The target is a nuclear transport factor 2 family protein from Actinomycetes.

Target sequence: MNAQQLFDAWVQAVLVKDTDAMADLYCEDGEHHFSFRDGAPFIKGREAIRAHLAATFGASPFTFQRLSACTVHRTTDPDTIIVECTFEGAAPGGAPFNPSYVEVLTARDGRIARVRDYENLAYRAGRQTPAADAAPAAPSA

Starting minibinder: MKIEEYRKLIPEEVFDDFMSYIDMVGERDPDLVIEFLEELLKNGNKEQYEILAKLFEEYRKEKSQ

Folding the sequences together gives this model.
């Protein structure tokens, strides 16, 4: 799969919460970066990504029905795309939850070598306890 | 334990999603949050259930002061 096909498959797996299908899209040594979180932490390895996805999707109250706003930008690297997107989702009880992202996806050997996830954390800032988080994130390489 | 300290006990996405959810409904309809927590336990997510249930108790305590 090329980068566009990988992104499309990744989105479809998100919409049905198929975390094994999501993880299988990554290279064995693939990386997922949380680029706007403190310290820009990342997870390296398909199996570490699999465990993370199982934990996050298993404990999320939100469901997503579709990818709504989506703009794909090709780059000078034919294996890298940049996607601006918004999911359309809801909480239990029906309240809308529509987070937005910029995703930088690099393909290698038909799988995801790296995703840099730029989540719009400001969308969540009005929905969280005021942060007093002065402690830096301590990601491991 | 202060609410922000729970961020270290679970994946940050789980913490952020749960905080967003309880900010949406936690005061007006806490039974929706309780039902979600019970579904975690029913689905075998016992460790996350225990952490998020304590977080929600702290949330309700802060809102009732």
């Amino acid at each position: 799969m090329n980068a566009q096909q990988l992104f499309d498959a990744w989105v479809q797996a998100v919409l049905v919460k198929d975390t094994d299908a999501m993880a299988d899209l990554y290279c064995e040594d693939g990386e997922h970066h949380f680029s706007f979180r403190d310290g820009a932490p990342f997870i390296k390895g398909r199996e570490a990504i699999r465990a993370h996805l199982a934990a996050t999707f298993g404990a999320s109250p939100f469901t997503f029905q579709r990818l709504s706003a989506c703009t794909v930008h090709r780059t000078t690297d034919p294996d890298t795309i940049i996607v601006e997107c918004t999911f359309e989702g809801a909480a239990p009880g029906g309240a809308p939850f529509n987070p937005s992202y910029v995703e930088v996806l690099t393909a290698r050997d038909g799988r995801i070598a790296r995703v840099r996830d730029y989540e719009n954390l400001a969308y969540r800032a009005g929905r969280q306890t005021p942060a007093a988080d002065a402690a830096p994130a301590a990601p491991s390489a | 334990m202060k609410i922000e300290e729970y961020r270290k006990l679970i994946p940050e996405e789980v913490f952020d999603d749960f905080m967003s959810y309880i900010d949406m409904v936690g005061e007006r309809d806490p039974d929706l949050v309780i039902e979600f927590l019970e579904e975690l336990l029913k689905n075998g997510n016992k460790e996350q259930y225990e952490i998020l249930a304590k977080l929600f108790e702290e949330y309700r305590k802060e809102k009732s002061q």

All structures and binding outcomes here are computed predictions, not measurements.

The first step makes the mutation E13->Q in binder helix 2, where the glutamate lies against target F34 and T56 and hydrogen-bonds to target H52. Predicted binding is about the same, so the starting design remains the current lead. The glutamine keeps T56 and bonds to target R37 instead, which may offset the lost contacts, including those of binder D23 with target Q128.

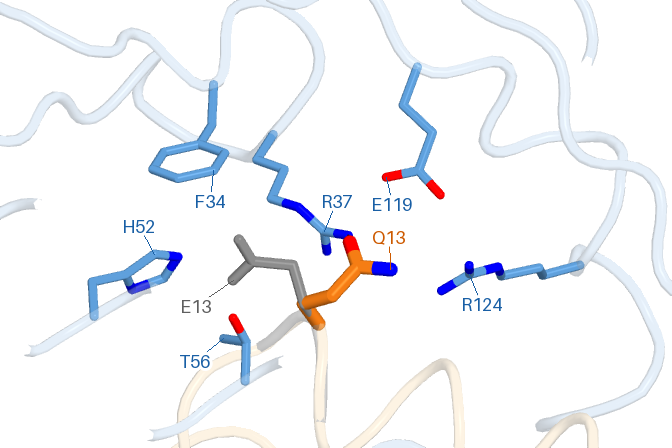
E13->Q, with the old side chain gray, the new one orange, and target residues including F34, R37, H52 and T56 blue. Only one of the repeated predictions is pictured each time, with dashes for its possible hydrogen bonds; the text follows the consensus of the predictions, so the two can differ.

L52->V shortens a helix 4 side chain that has no steady contact with the target. This is expected to hurt badly. Valine makes no steady contact either, and binder N45 loses its hydrogen bond to the target G58 backbone. The leucine may support the binder's own fold.

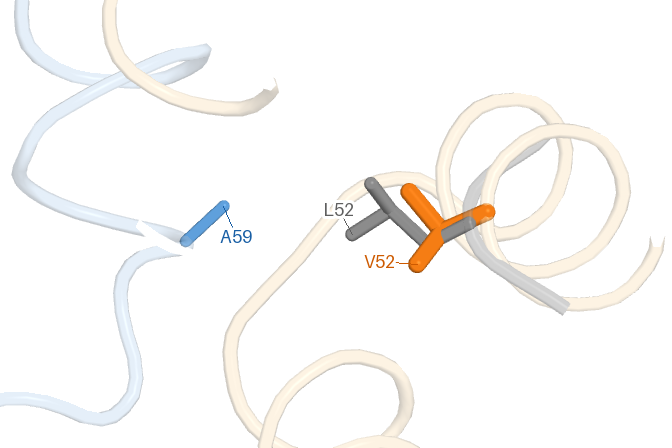
L52->V, shown with target A59.

In helix 3, L32->F enlarges a residue that only grazes target P92 and G93. The mutation is expected to hurt severely. The binder can no longer be placed with confidence, perhaps because a rigid ring fits poorly beside this target loop.

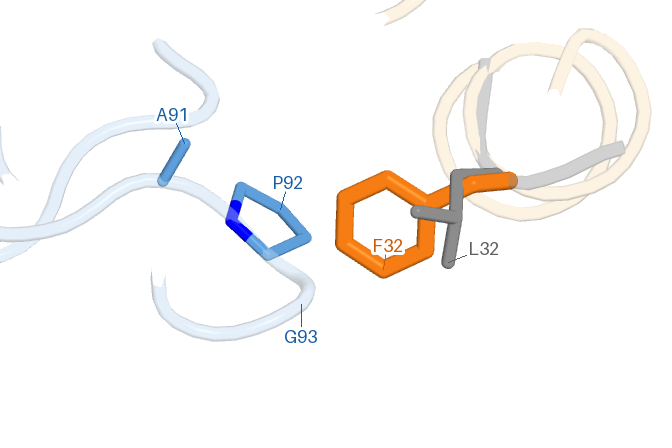
L32->F overlaid on the lead's pose, near target A91, P92 and G93.

V14->Q puts a longer, polar side chain where helix 2 rests on target T56 and A59. It too is expected to hurt greatly. No reliable pose emerges, suggesting that this spot needs a compact nonpolar group.

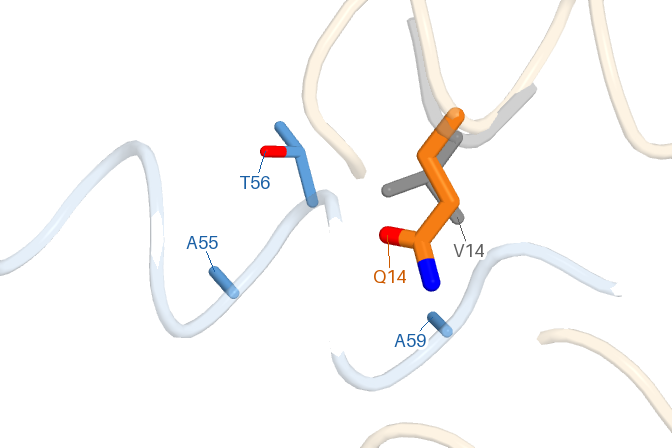
V14->Q overlaid on the lead's pose, near target A55, T56 and A59.

Farther along helix 2, M24->L replaces a methionine touching target F62, A91 and A95. The expected effect is neutral, and the lead stays. Leucine loses A91 but keeps the other two, apparently preserving enough hydrophobic contact.

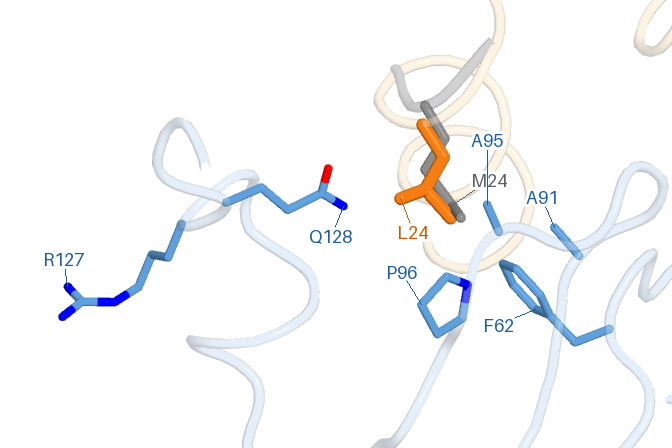
M24->L among target F62, A91 and A95.

The next step pairs S20->V in helix 2 with Q48->Y in helix 4. The serine touches target F62, and the glutamine hydrogen-bonds to the target A55 backbone. Together the mutations are expected to help, and both enter the current lead. Each keeps its old contact, while valine adds target R124 and tyrosine adds target A59. Binder L32 also settles against target G93, although binder D23 and N45 lose their hydrogen bonds to the target backbone. Extra nonpolar packing probably explains the gain, but neither mutation can be credited alone.

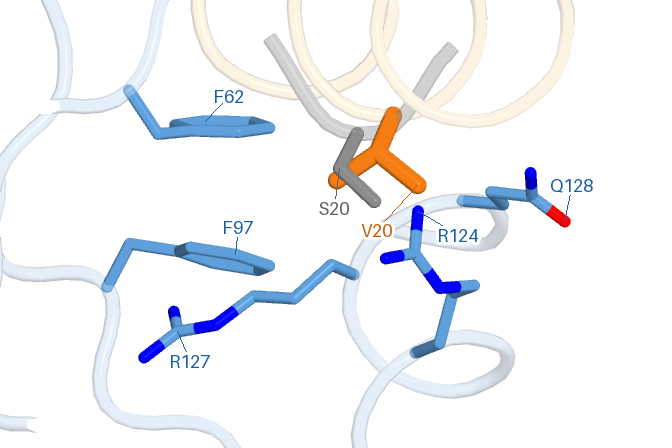
S20->V with target F62, F97, R124, R127 and Q128.

P11->F changes the loop before helix 2, where proline leans on target T56. The swap is expected to hurt substantially. Phenylalanine finds no steady partner, and the pose shifts, bringing binder M1 onto target P41 and F42, and binder Y6 onto target I43. Proline's rigidity may be what positions the start of the helix.

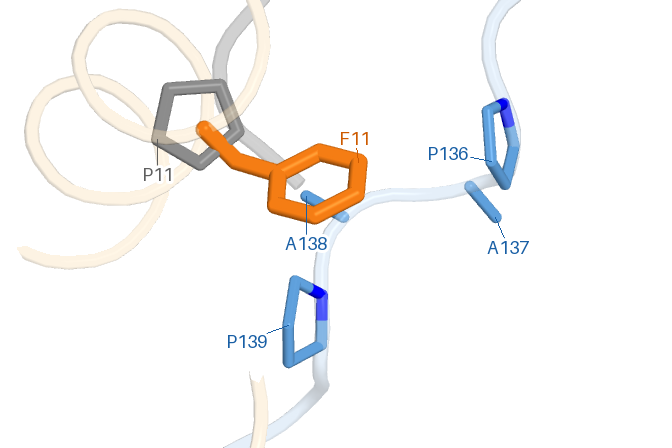
P11->F with the lead overlaid on the variant's pose, near target P136 to P139.

N45->F alters a binder loop residue that now only brushes target G58. This is expected to help, and it is carried forward. The ring lies against target G58 and A59, whose small size likely leaves an accessible helix surface for a broad, flat side chain.

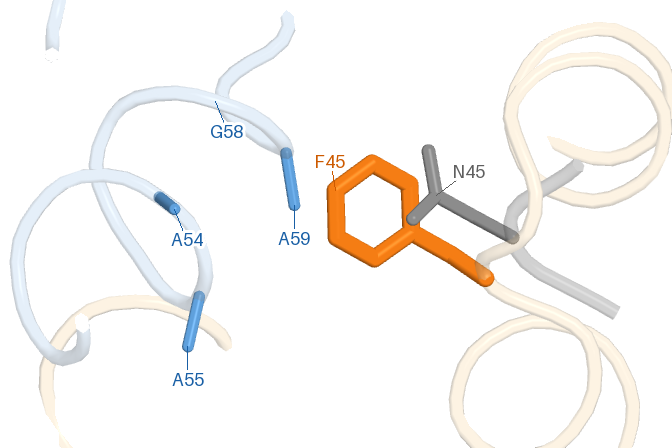
N45->F beside target A54, A55, G58 and A59.

D23->E lengthens a helix 2 acid that contacts target Q128 and P130. Little change in binding is expected, and the mutation is not kept. Glutamate has no steady target contact, so the aspartate's packing here seems to contribute little.

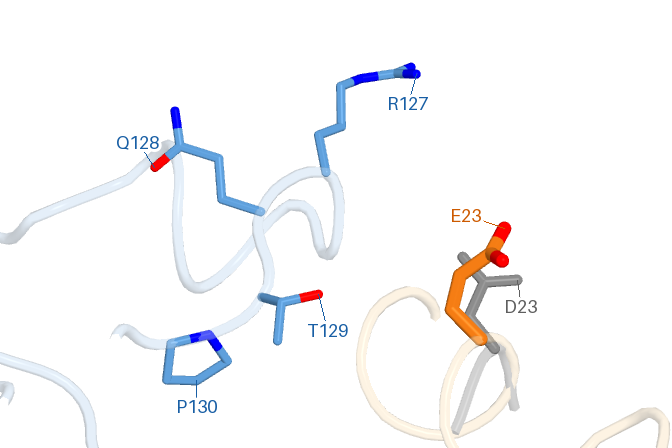
D23->E alongside target R127 to P130.

D16->K and Y48->H come together. The helix 2 aspartate forms a salt bridge with target R37, while the tyrosine bonds to the target A55 backbone and covers target A55 and A59. The pair is expected to hurt heavily. The binder's placement becomes uncertain. Lysine facing arginine would turn attraction into repulsion, and histidine may not reach as far as tyrosine, but their effects cannot be separated.

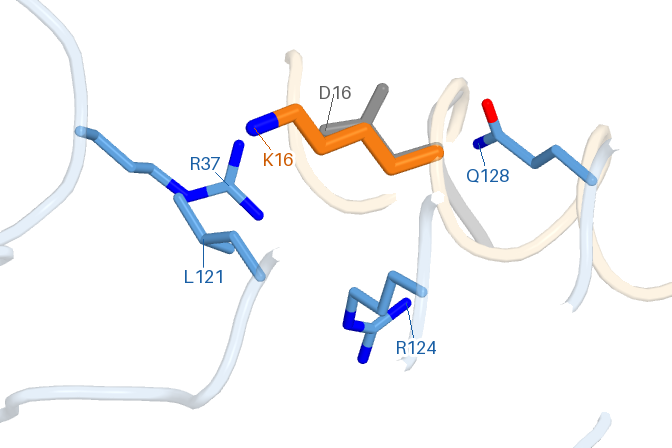
D16->K overlaid on the lead's pose, near target R37, L121, R124 and Q128.

V14->H and V20->N replace two helix 2 valines. The first touches target T56 and A59, and the second sits among target F62, F97, R124, R127 and Q128. This step is expected to hurt a great deal. The binder adopts a different pose, with histidine on target A59 and asparagine just reaching target A51. Losing nonpolar anchors is a plausible cause, though each mutation's share is unknown.

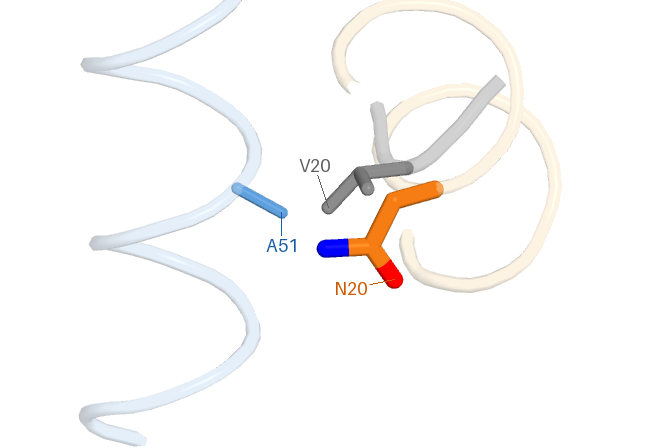
V20->N with the lead overlaid on the variant's pose, near target A51.

D17->E extends a helix 2 acid that hydrogen-bonds to target S60, touches target F62 and forms a salt bridge with target R124. The longer side chain is expected to hurt. Glutamate keeps all these interactions and adds packing against R124, while binder D23 loses target Q128. The contacts do not clearly explain the result, though the extra methylene may strain the fit.

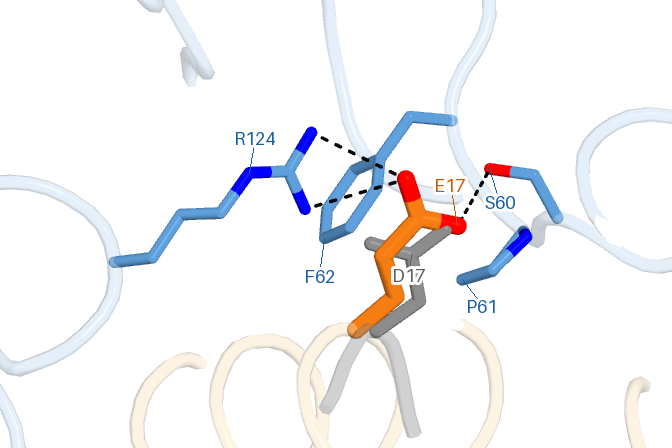
D17->E with target S60, P61, F62 and R124.

V14->T swaps a methyl for a hydroxyl on the valine facing target T56 and A59. Even this small change is expected to hurt sharply. Threonine gives up that packing and bonds to the target A55 backbone, while binder Y48 loses its own bond there. Since threonine is close to valine in shape, polarity is the likely problem, consistent with the glutamine and histidine variants.

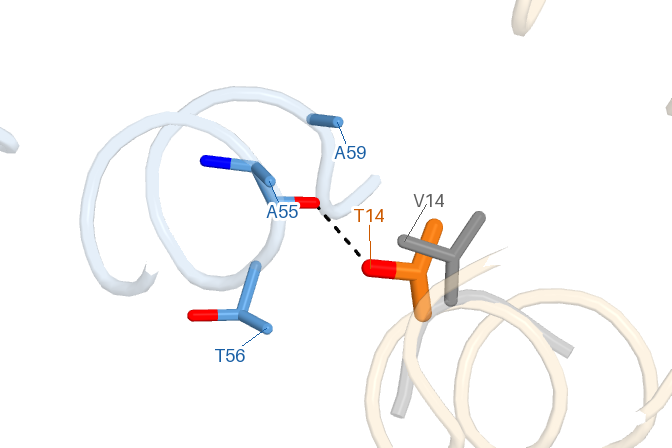
V14->T facing target A55, T56 and A59.

In helix 3, F36->M replaces a ring that spans target A59, S60 and P61. The mutation is expected to hurt badly. Methionine holds no steady contact, the pose shifts, and binder E13, D23 and M24 each lose some packing. The ring probably braces the interface in a way a flexible chain cannot.

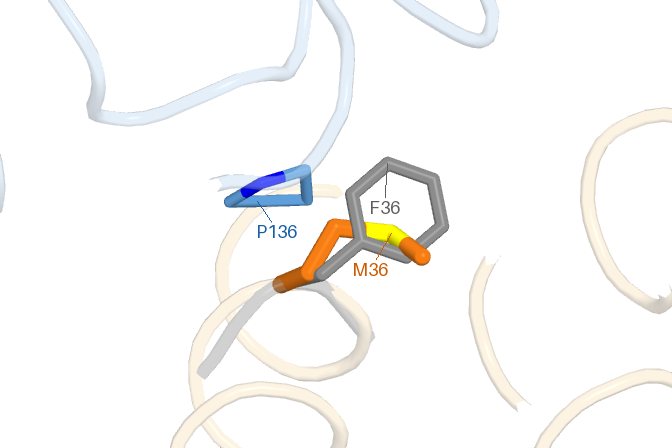
F36->M with the lead overlaid on the variant's pose, near target P136.

L32->E puts an acid where leucine rests against target G93. It is expected to help and joins the current lead. Glutamate hydrogen-bonds to the G93 backbone, binder Y21 gains target F62, and binder M24 trades target A91 for F97. This target loop seems better served by a flexible hydrogen-bond acceptor than by leucine or the bulkier phenylalanine.

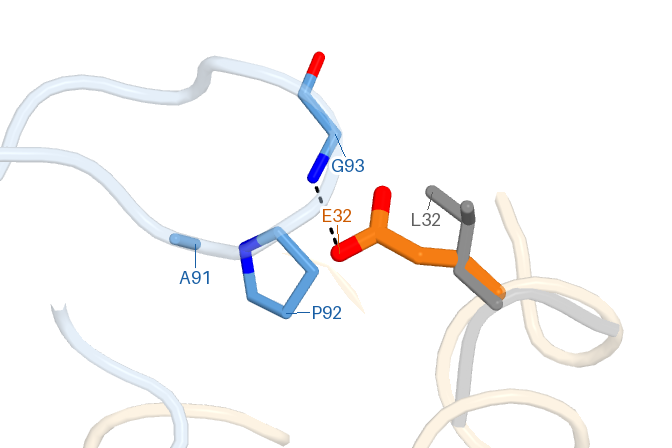
L32->E beside target A91, P92 and G93.

M19->E changes a helix 2 methionine with no steady target contact in the current lead. It is expected to hurt severely and is dropped. No dependable pose is found, which direct contacts do not explain. Another acid between binder D16 and D23 might destabilize the helix.

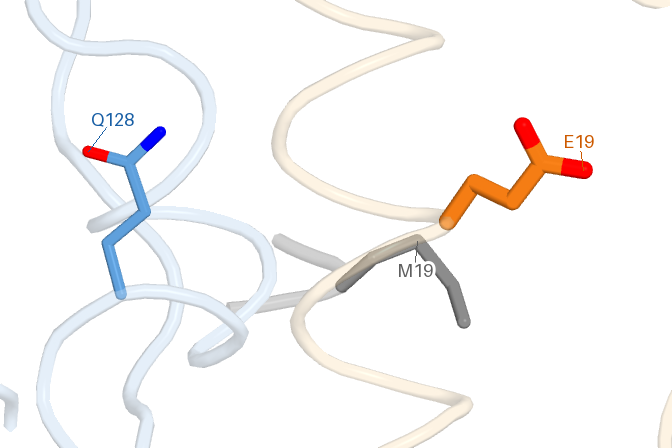
M19->E overlaid on the lead's pose, near target Q128.

The best design carries S20->V, L32->E, N45->F and Q48->Y. Its predicted binding is far better than the start's, and its interface is modelled with confidence.

Final sequence: MKIEEYRKLIPEEVFDDFMVYIDMVGERDPDEVIEFLEELLKNGFKEYYEILAKLFEEYRKEKSQ

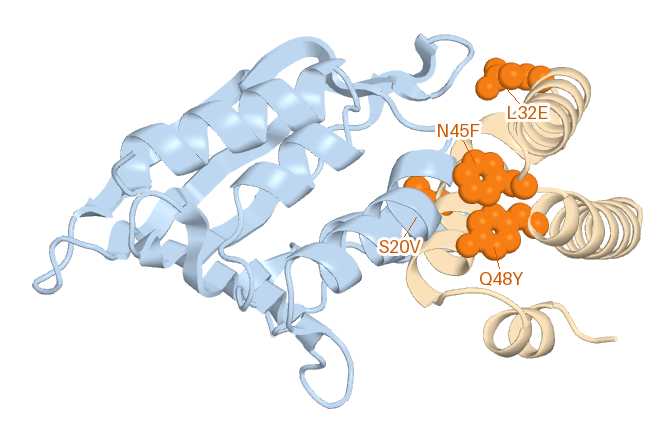
The final complex, with the target pale blue, the binder pale orange, and side chains that differ from the start as orange spheres.

The predictions favor a binder whose helix 2 presents nonpolar side chains flanked by acids. Binder V14 suits target T56, while binder V20, Y21 and M24 gather around target F62, with leucine an acceptable substitute at 24. Binder E12 and D16 pair with target R37, and binder D17 meets target S60 and R124, where aspartate is preferred to glutamate. Binder positions 13 and 23 tolerate the conservative changes tried.

Around that helix, the models favor aromatic rings: binder F36 on target S60 and P61, and binder F45 and Y48 over the small residues of target A55, G58 and A59. Binder position 32 does best with glutamate reaching the target G93 backbone.

The predictions argue against polarity at binder position 14, phenylalanine at 32 and loss of the ring at 36. Lysine at 16, asparagine at 20 and histidine at 48 are also suspect, though each was tried only in a pair. Binder P11, M19 and L52 are best retained, since the one replacement tried at each is expected to hurt greatly, although none steadily contacts the target in the final model.